Nanobody variants against the selenium metabolism protein YedF

The target is the bacterial selenium metabolism protein YedF: MNNVVDARGLSCPLPVLKAKEAIEKGDEKIEVLVDNNTALENVTRLAKSKGFAVVHQKSVEGDWQIFISREKS

The starting nanobody, numbered sequentially along its chain, is: EVKLVESGGGLVQPGGSLRLSCAASGFTVSDNYVGWYRQTPGKQRDLVADIFVSGMSIYGDSVKGRFTISRDNTKNTVYLQMNSLKPEDTAVYYCAAFLSTSIGKDYWGQGTQVTVSS

Predicted complex (target, then binder):
């Protein structure tokens, strides 16, 4: 599986830093889990700035799943 | 051996529809990242649509709302339903699989031509 970065329970800036590490590792497809809107916004902004498409989905538990895919290959 | 075979391309008028198929062998489509990319001469391949293992889909901005990616796990096949086609959708469409994230190989089909013209 998997490029799942679980950043729930982490405070700023850790969710963004973990997402950045996955991007810099060269992963084409990344899923990031966060538990607050600020982390969602910051991870989204980072990924878009690096040329990734981003969508998100709220889980039934209220967490955010962020799906990140490189736009150019 | 991993193999991806695209089909369903062709010539269609603006406003028309096509469904592309990507038959996969050598891996299970529901366990891996599979997507559609398109390329015009001289340019990089652009993401069209992607389906994640969870079933969540991502779309390029220019196709959002018009194209739908789906999969049929019993046939090990991924589809791209393309509606409301425009001349700018003209490209070679590739199916791609990404089986690993840090050391993996990208697997690509040979592509299928889609041409949208009057």
């Amino acid at each position: 599986m998997n490029n799942v970065v679980d950043a729930r329970g982490l405070s700023c800036p850790l969710p963004v830093l973990k997402a950045k590490e996955a991007i810099e590792k060269g992963d084409e497809k990344i899923e990031v889990l966060v538990d607050n809107n600020t982390a969602l916004e910051n991870v989204t902004r980072l990924a878009k700035s690096k040329g990734f498409a981003v969508v998100h989905q709220k889980s039934v538990e209220g967490d955010w799943q962020i799906f990140i895919s490189r736009e150019k290959s | 051996e991993v193999k991806l075979v695209e089909s369903g391309g062709g010539l269609v008028q603006p406003g028309g529809s096509l469904r592309l198929s990507c038959a996969a062998s050598g891996f299970t489509v529901s366990d891996n990242y599979v997507g559609w990319y398109r390329q015009t001469p001289g340019k990089q391949r652009d993401l069209v649509a992607d389906i994640f293992v969870s079933g969540m889909s991502i779309y390029g901005d220019s196709v959002k709302g018009r194209f739908t990616i789906s999969r049929d796990n019993t046939k090990n096949t991924v589809y791209l339903q393309m509606n409301s086609l425009k001349p700018e959708d003209t490209a070679v469409y590739y199916c791609a699989a990404f089986l690993s994230t840090s050391i993996g190989k990208d697997y690509w089909g040979q592509g299928t031509q889609v041409t949208v013209s009057s």

All structures and outcomes here come from comparing computed models, and none is measured.

The first variant changes the binder's phenylalanine 52 to glycine and methionine 56 to glutamate, both in CDR2. Phe52 rests against the target's Lys29, Phe67 and Ser69, and Met56 against its Val55, Gln57 and Phe67. Judged against the starting design, the predicted hold is looser. No reliable binding position emerges, probably because two hydrophobic partners of target Phe67 disappear together.

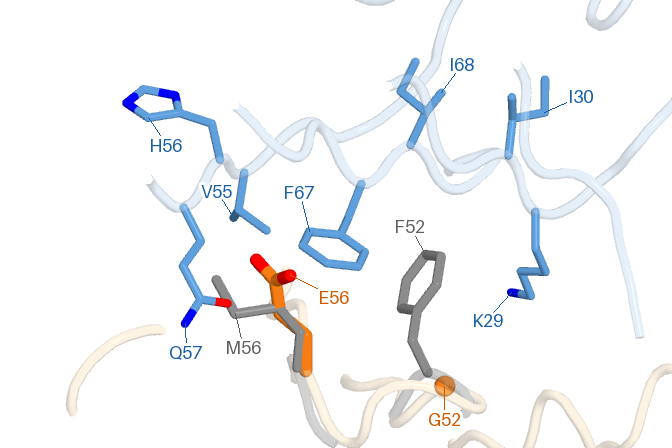
Phenylalanine 52 to glycine and methionine 56 to glutamate are overlaid on the earlier pose, with old side chains gray, new ones orange and target residues, including Lys29, Val55 and Phe67, blue. Only one of the repeated predictions is pictured each time, with dashes for its possible hydrogen bonds; the text follows the consensus of the predictions, so the two can differ.

Valine 53 to tryptophan replaces a CDR2 residue with no consistent target contact. This variant is modelled to engage the target less strongly than the starting design. Its placement is uncertain, and the large ring may simply lack room.

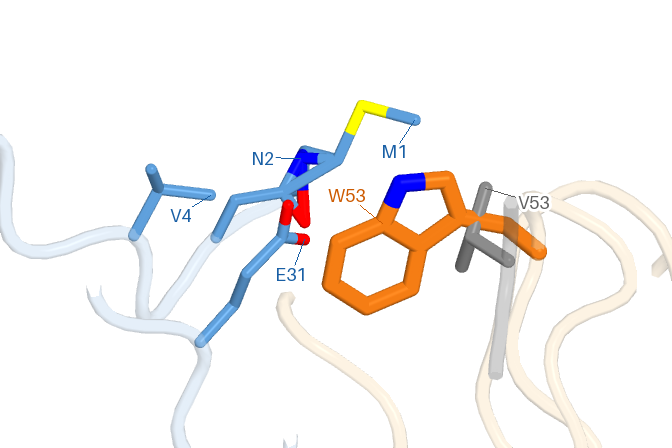
Valine 53 to tryptophan is overlaid on the earlier pose near target Met1, Asn2 and Glu31.

Phenylalanine 98 to threonine alters a CDR3 residue lying against target Glu28 and Lys29. The model expects binding to rise, making this the best design so far. Thr98 only grazes target Asn3 and Lys29, which suggests that the ring crowds this charged patch more than it helps.

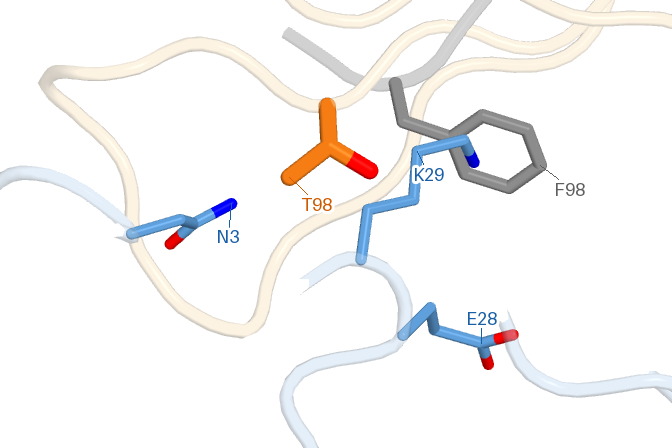
Phenylalanine 98 to threonine appears with target Asn3, Glu28 and Lys29.

With Thr98 carried forward, methionine 56 to glutamate is paired with isoleucine 103 to leucine in CDR3. Met56 contacts target Val55, Gln57 and Phe67, while Ile103 contacts target Met1 and Asn2. In the prediction, this looks like a large step backward. The binder finds no convincing placement. A charge beside the target's Val55 and Phe67 is a plausible cause, though neither replacement is tested alone.

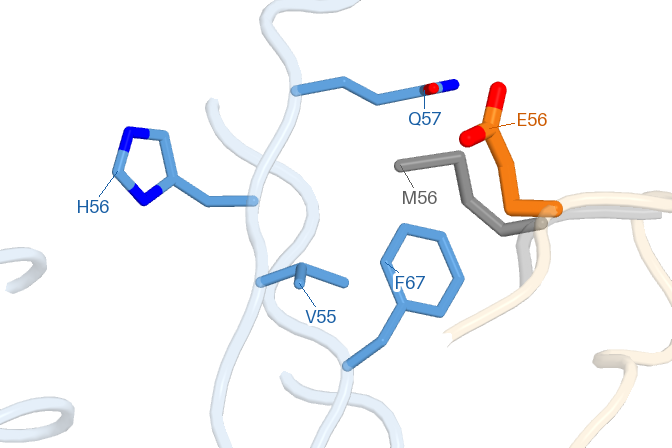
Methionine 56 to glutamate is overlaid on the earlier pose near target Val55, Gln57 and Phe67.

Phenylalanine 52 to leucine exchanges the ring that now sits against target Lys29 and Phe67. Compared with the best design so far, the computed hold is far looser, and the pose becomes uncertain. Since leucine is also hydrophobic, the site seems to need the ring's size and flat face.

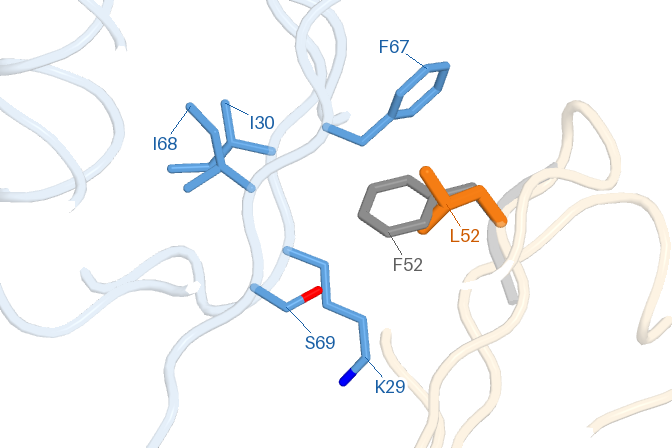
Phenylalanine 52 to leucine is overlaid on the earlier pose near target Lys29 and Phe67.

Tyrosine 33 to valine, in CDR1, comes with valine 53 to serine. Tyr33 leans on target Asn3 and Lys29, while Val53 has no regular partner. The variant is predicted to engage the target far more strongly, and both replacements join the best design so far. Val33 keeps the contact with target Lys29, the binder's Thr98 now settles against that lysine too, and Ser53 makes no lasting contact. Less bulk at 33 may let the binder sit closer, but the credit belongs to the pair.

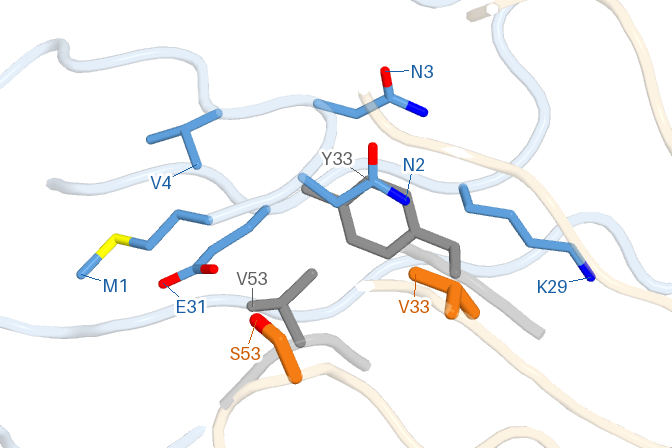
Tyrosine 33 to valine and valine 53 to serine appear with target Asn2, Asn3, Lys29 and Glu31.

The next variant combines asparagine 32 to aspartate, in CDR1, with phenylalanine 52 to tyrosine. Asn32 brushes target Asn2, and Phe52 meets target Lys29 and Phe67. Binding is expected to fall sharply. The binder adopts another pose, with Tyr52 against target Leu40, Glu41, Thr44 and His56, hydrogen bonding to the last two. The original site may not accommodate the hydroxyl, although the new charge at 32 could contribute.

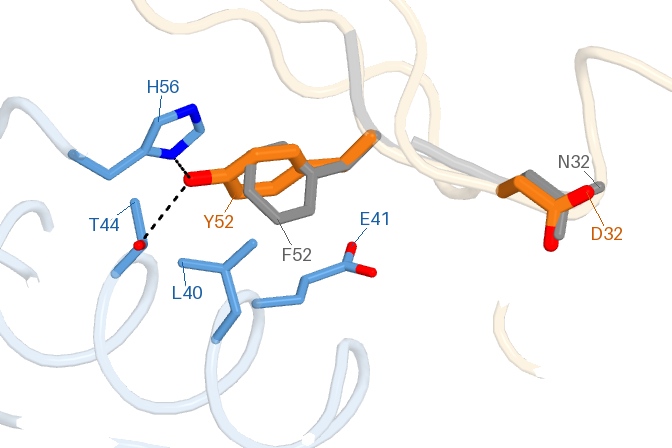
Asparagine 32 to aspartate and phenylalanine 52 to tyrosine appear with target Thr44 and His56, the old binder overlaid on the new pose.

Asparagine 32 to glutamate and phenylalanine 52 to methionine alter those same contacts, with target Asn2 and with target Lys29 and Phe67 respectively. As modelled, this is a major setback, with no dependable pose. Flexible methionine probably cannot stand in for a rigid ring, though its effect is not separated from that of Glu32.

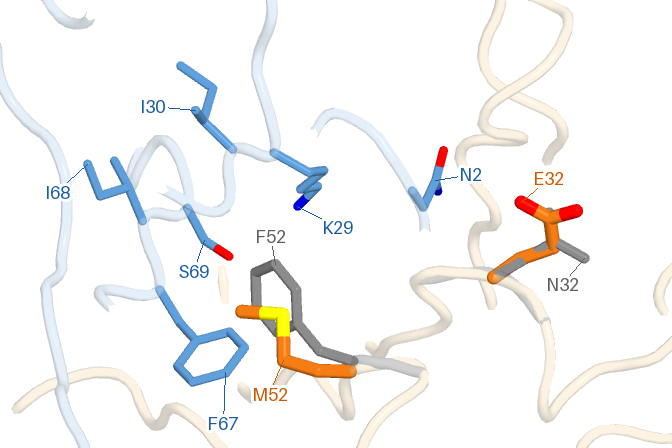
Asparagine 32 to glutamate and phenylalanine 52 to methionine are overlaid on the earlier pose near target Asn2, Lys29 and Phe67.

Serine 57 to isoleucine enlarges a CDR2 residue that just reaches target Val55. The predicted hold is looser than that of the best design so far. Ile57 touches the same valine just as lightly, so the contacts do not explain the loss.

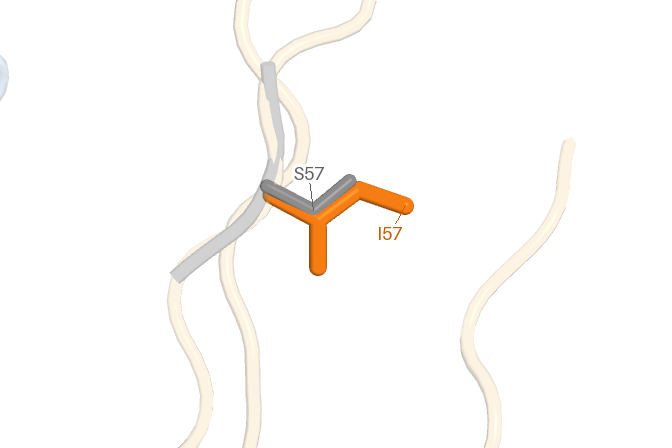
Serine 57 to isoleucine is shown with no target residue close enough to draw.

Aspartate 31 to serine removes a CDR1 charge in faint contact with target Asn2. The variant is computed to bind about as strongly as the best design so far and is not carried forward. Ser31 skims target Met1 and Asn2, consistent with a peripheral position that contributes little.

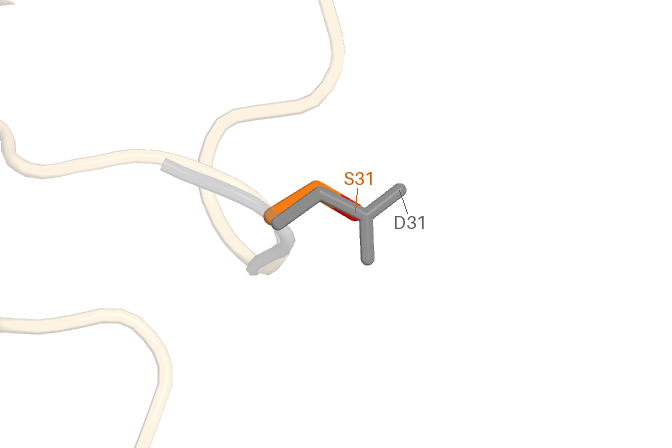
Aspartate 31 to serine is shown with no target residue within drawing range.

Isoleucine 58 to tyrosine, in CDR2, accompanies isoleucine 103 to tryptophan. Ile58 lies across the target's strand residues Ala53, Val55, Phe67 and Ile68, while Ile103 now has no stable contact. The model expects binding to drop steeply. The pose changes, putting Tyr58 against target Arg45 and Lys48, and Trp103 against target Lys29 and Phe67. Tyrosine may fit the hydrophobic patch poorly, or tryptophan may compete for the site used by the binder's Phe52.

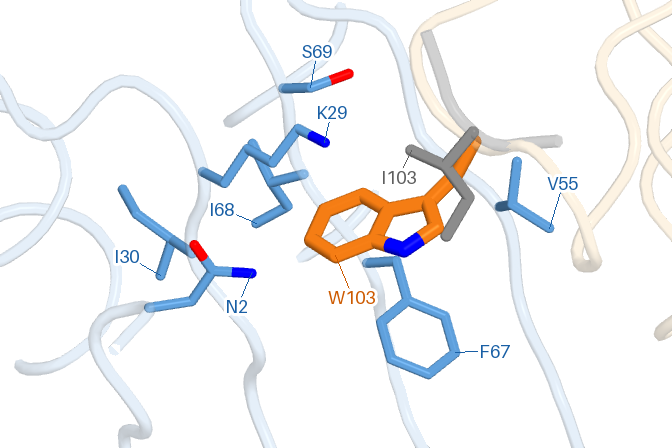
Isoleucine 103 to tryptophan appears with target Lys29 and Phe67, the old binder overlaid on the new pose.

Valine 33 to isoleucine and phenylalanine 52 to glycine change two residues touching target Lys29, with Phe52 also meeting target Phe67. The prediction looks like a long step backward, and no clear pose forms. Losing the ring is the likelier cause, given the other results at 52, but Ile33 is not tested separately.

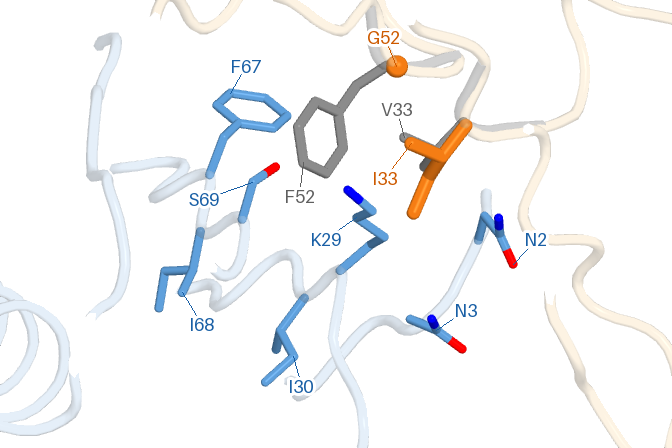
Valine 33 to isoleucine and phenylalanine 52 to glycine are overlaid on the earlier pose near target Lys29 and Phe67.

Methionine 56 to phenylalanine is combined with isoleucine 103 to glutamate. Met56 covers target Val55, Gln57 and Phe67, whereas Ile103 lacks a steady partner. Against the best design so far, the modelled grip is looser. Phe56 reaches the same residues and Glu103 stays unengaged, but the binder's Ser54 loses contact with target Phe67. The stiffer ring may nudge CDR2 aside, though the added charge could also matter.

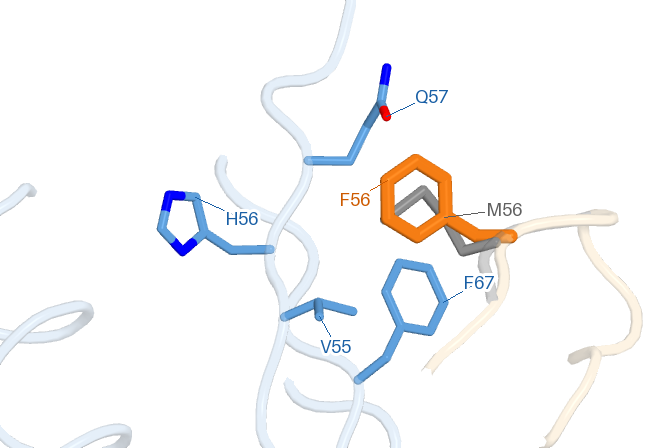
Methionine 56 to phenylalanine appears with target Val55, Gln57 and Phe67.

Phenylalanine 52 to methionine comes with isoleucine 103 to glutamine. Of the old residues, only Phe52 consistently touches the target, at Lys29 and Phe67. Predicted engagement is far weaker than for the best design so far. The binder cannot be placed with confidence, again suggesting that methionine is a poor substitute for the ring.

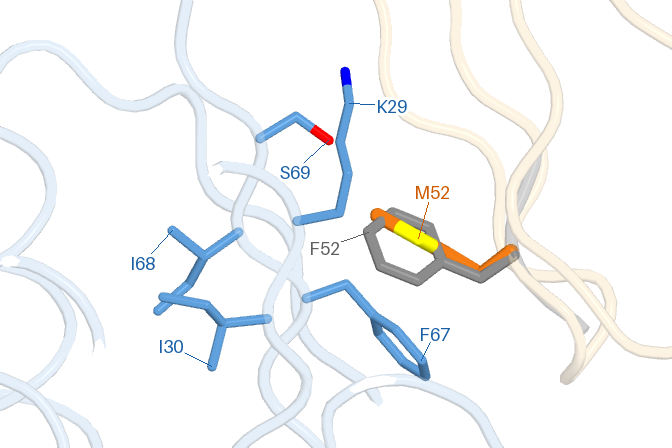
Phenylalanine 52 to methionine is overlaid on the earlier pose near target Lys29 and Phe67.

Phenylalanine 52 to leucine and methionine 56 to threonine replace two neighbors of target Phe67, which between them also touch target Lys29, Val55 and Gln57. The model expects a large fall in binding and offers no trustworthy pose. Leu52 could account for this by itself, so little can be inferred about Thr56.

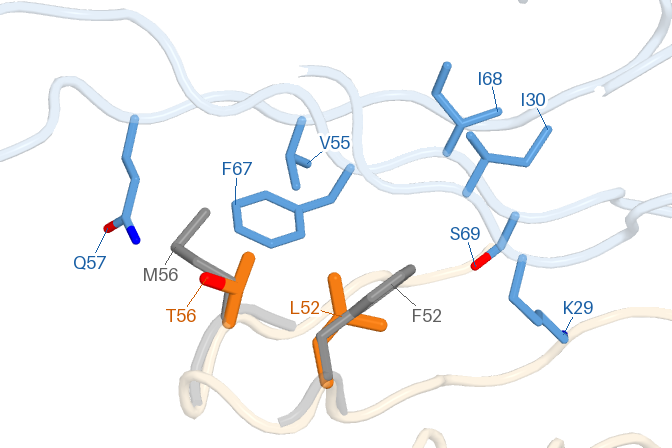
Phenylalanine 52 to leucine and methionine 56 to threonine are overlaid on the earlier pose near target Lys29, Val55 and Phe67.

Another variant joins phenylalanine 52 to leucine with serine 100 to phenylalanine in CDR3. Phe52 sits against target Lys29 and Phe67, and Ser100 against target Asn2. This looks like a substantial loss in predicted binding, with the placement unresolved. A ring added at 100 apparently does not make up for the one removed at 52.

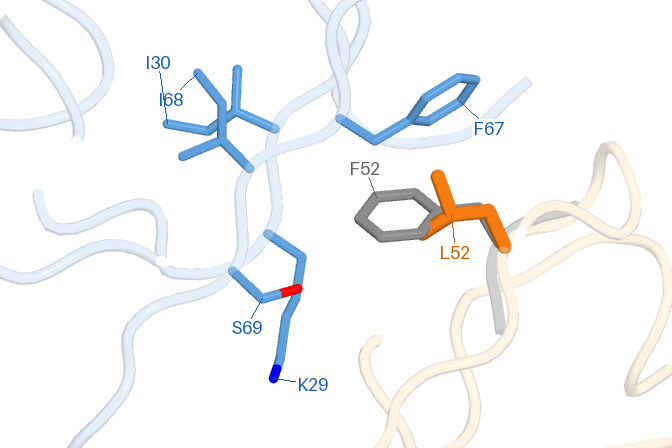
Phenylalanine 52 to leucine is overlaid on the earlier pose near target Lys29, Ile30 and Phe67.

Methionine 56 to glycine is paired with serine 57 to isoleucine. Met56 rests on target Val55, Gln57 and Phe67, and Ser57 grazes that valine. The predicted hold is firmer, and this becomes the best design so far. Gly56 only brushes target Phe67, and Ile57 target Val55. However, the binder's Phe52 gains contact with target Ile30, and its Ser54 trades contact with target Phe67 for a hydrogen bond to target Glu31. Because Ile57 alone is unfavorable, the gain points to glycine, at least in this pairing, perhaps because its flexibility lets CDR2 reseat.

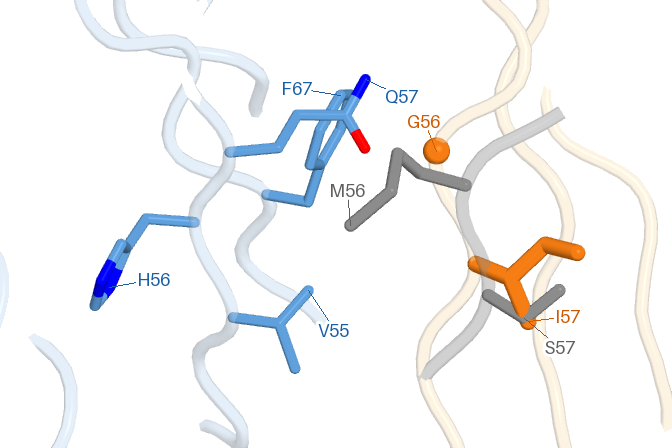
Methionine 56 to glycine and serine 57 to isoleucine appear with target Val55, Gln57 and Phe67.

Glycine 56 to tyrosine and serine 100 to valine enlarge residues that lightly touch the target, Gly56 at Phe67 and Ser100 at Met1 and Asn2. The variant is predicted to engage far less strongly than the best design so far, and it has no settled pose. Tyrosine may undo the CDR2 arrangement that glycine allows, although Val100 could share the blame.

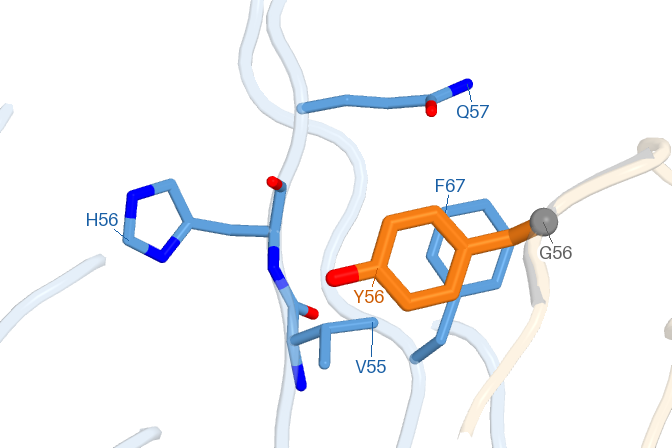
Glycine 56 to tyrosine is overlaid on the earlier pose near target Val55, Gln57 and Phe67.

The best design overall carries tyrosine 33 to valine, valine 53 to serine, methionine 56 to glycine, serine 57 to isoleucine and phenylalanine 98 to threonine. It has a confidently modelled interface and is predicted to bind far better than the start.

Its sequence is: EVKLVESGGGLVQPGGSLRLSCAASGFTVSDNVVGWYRQTPGKQRDLVADIFSSGGIIYGDSVKGRFTISRDNTKNTVYLQMNSLKPEDTAVYYCAATLSTSIGKDYWGQGTQVTVSS

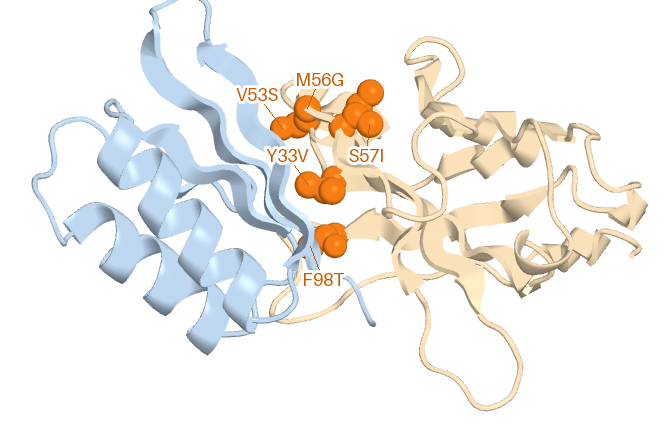
The whole final complex shows the target in pale blue and the binder in pale orange, with side chains that differ from the start as orange spheres.

The predictions favor a binder built around the target's Lys29 and Phe67. The binder's Phe52 spans both and reaches target Ile30, while aliphatic Ile58 covers the neighboring hydrophobic strand surface. Target Lys29 takes a salt bridge from the binder's Asp50, a hydrogen bond from its Tyr37, and close contact from the compact Val33 and Thr98. Small residues are also favored in CDR2, where Ser53 and Ser54 hydrogen bond to target Asn2 and Glu31 respectively, and glycine suits position 56 alongside Ile57.

The framework, which no variant tests, holds the target's tail in the model. The binder's Arg45 and Leu47 form backbone hydrogen bonds with target Ser73 and Glu71, and its Asp46 forms a salt bridge with target Lys72.

Above all, the predictions argue against replacing Phe52, since every variant with glycine, leucine, methionine or tyrosine there fares worse. They also disfavor tryptophan at 53 and phenylalanine at 98. On the weaker evidence of paired replacements, they advise against tyrosine at 33 or 58 and against glutamate or an aromatic ring at 56.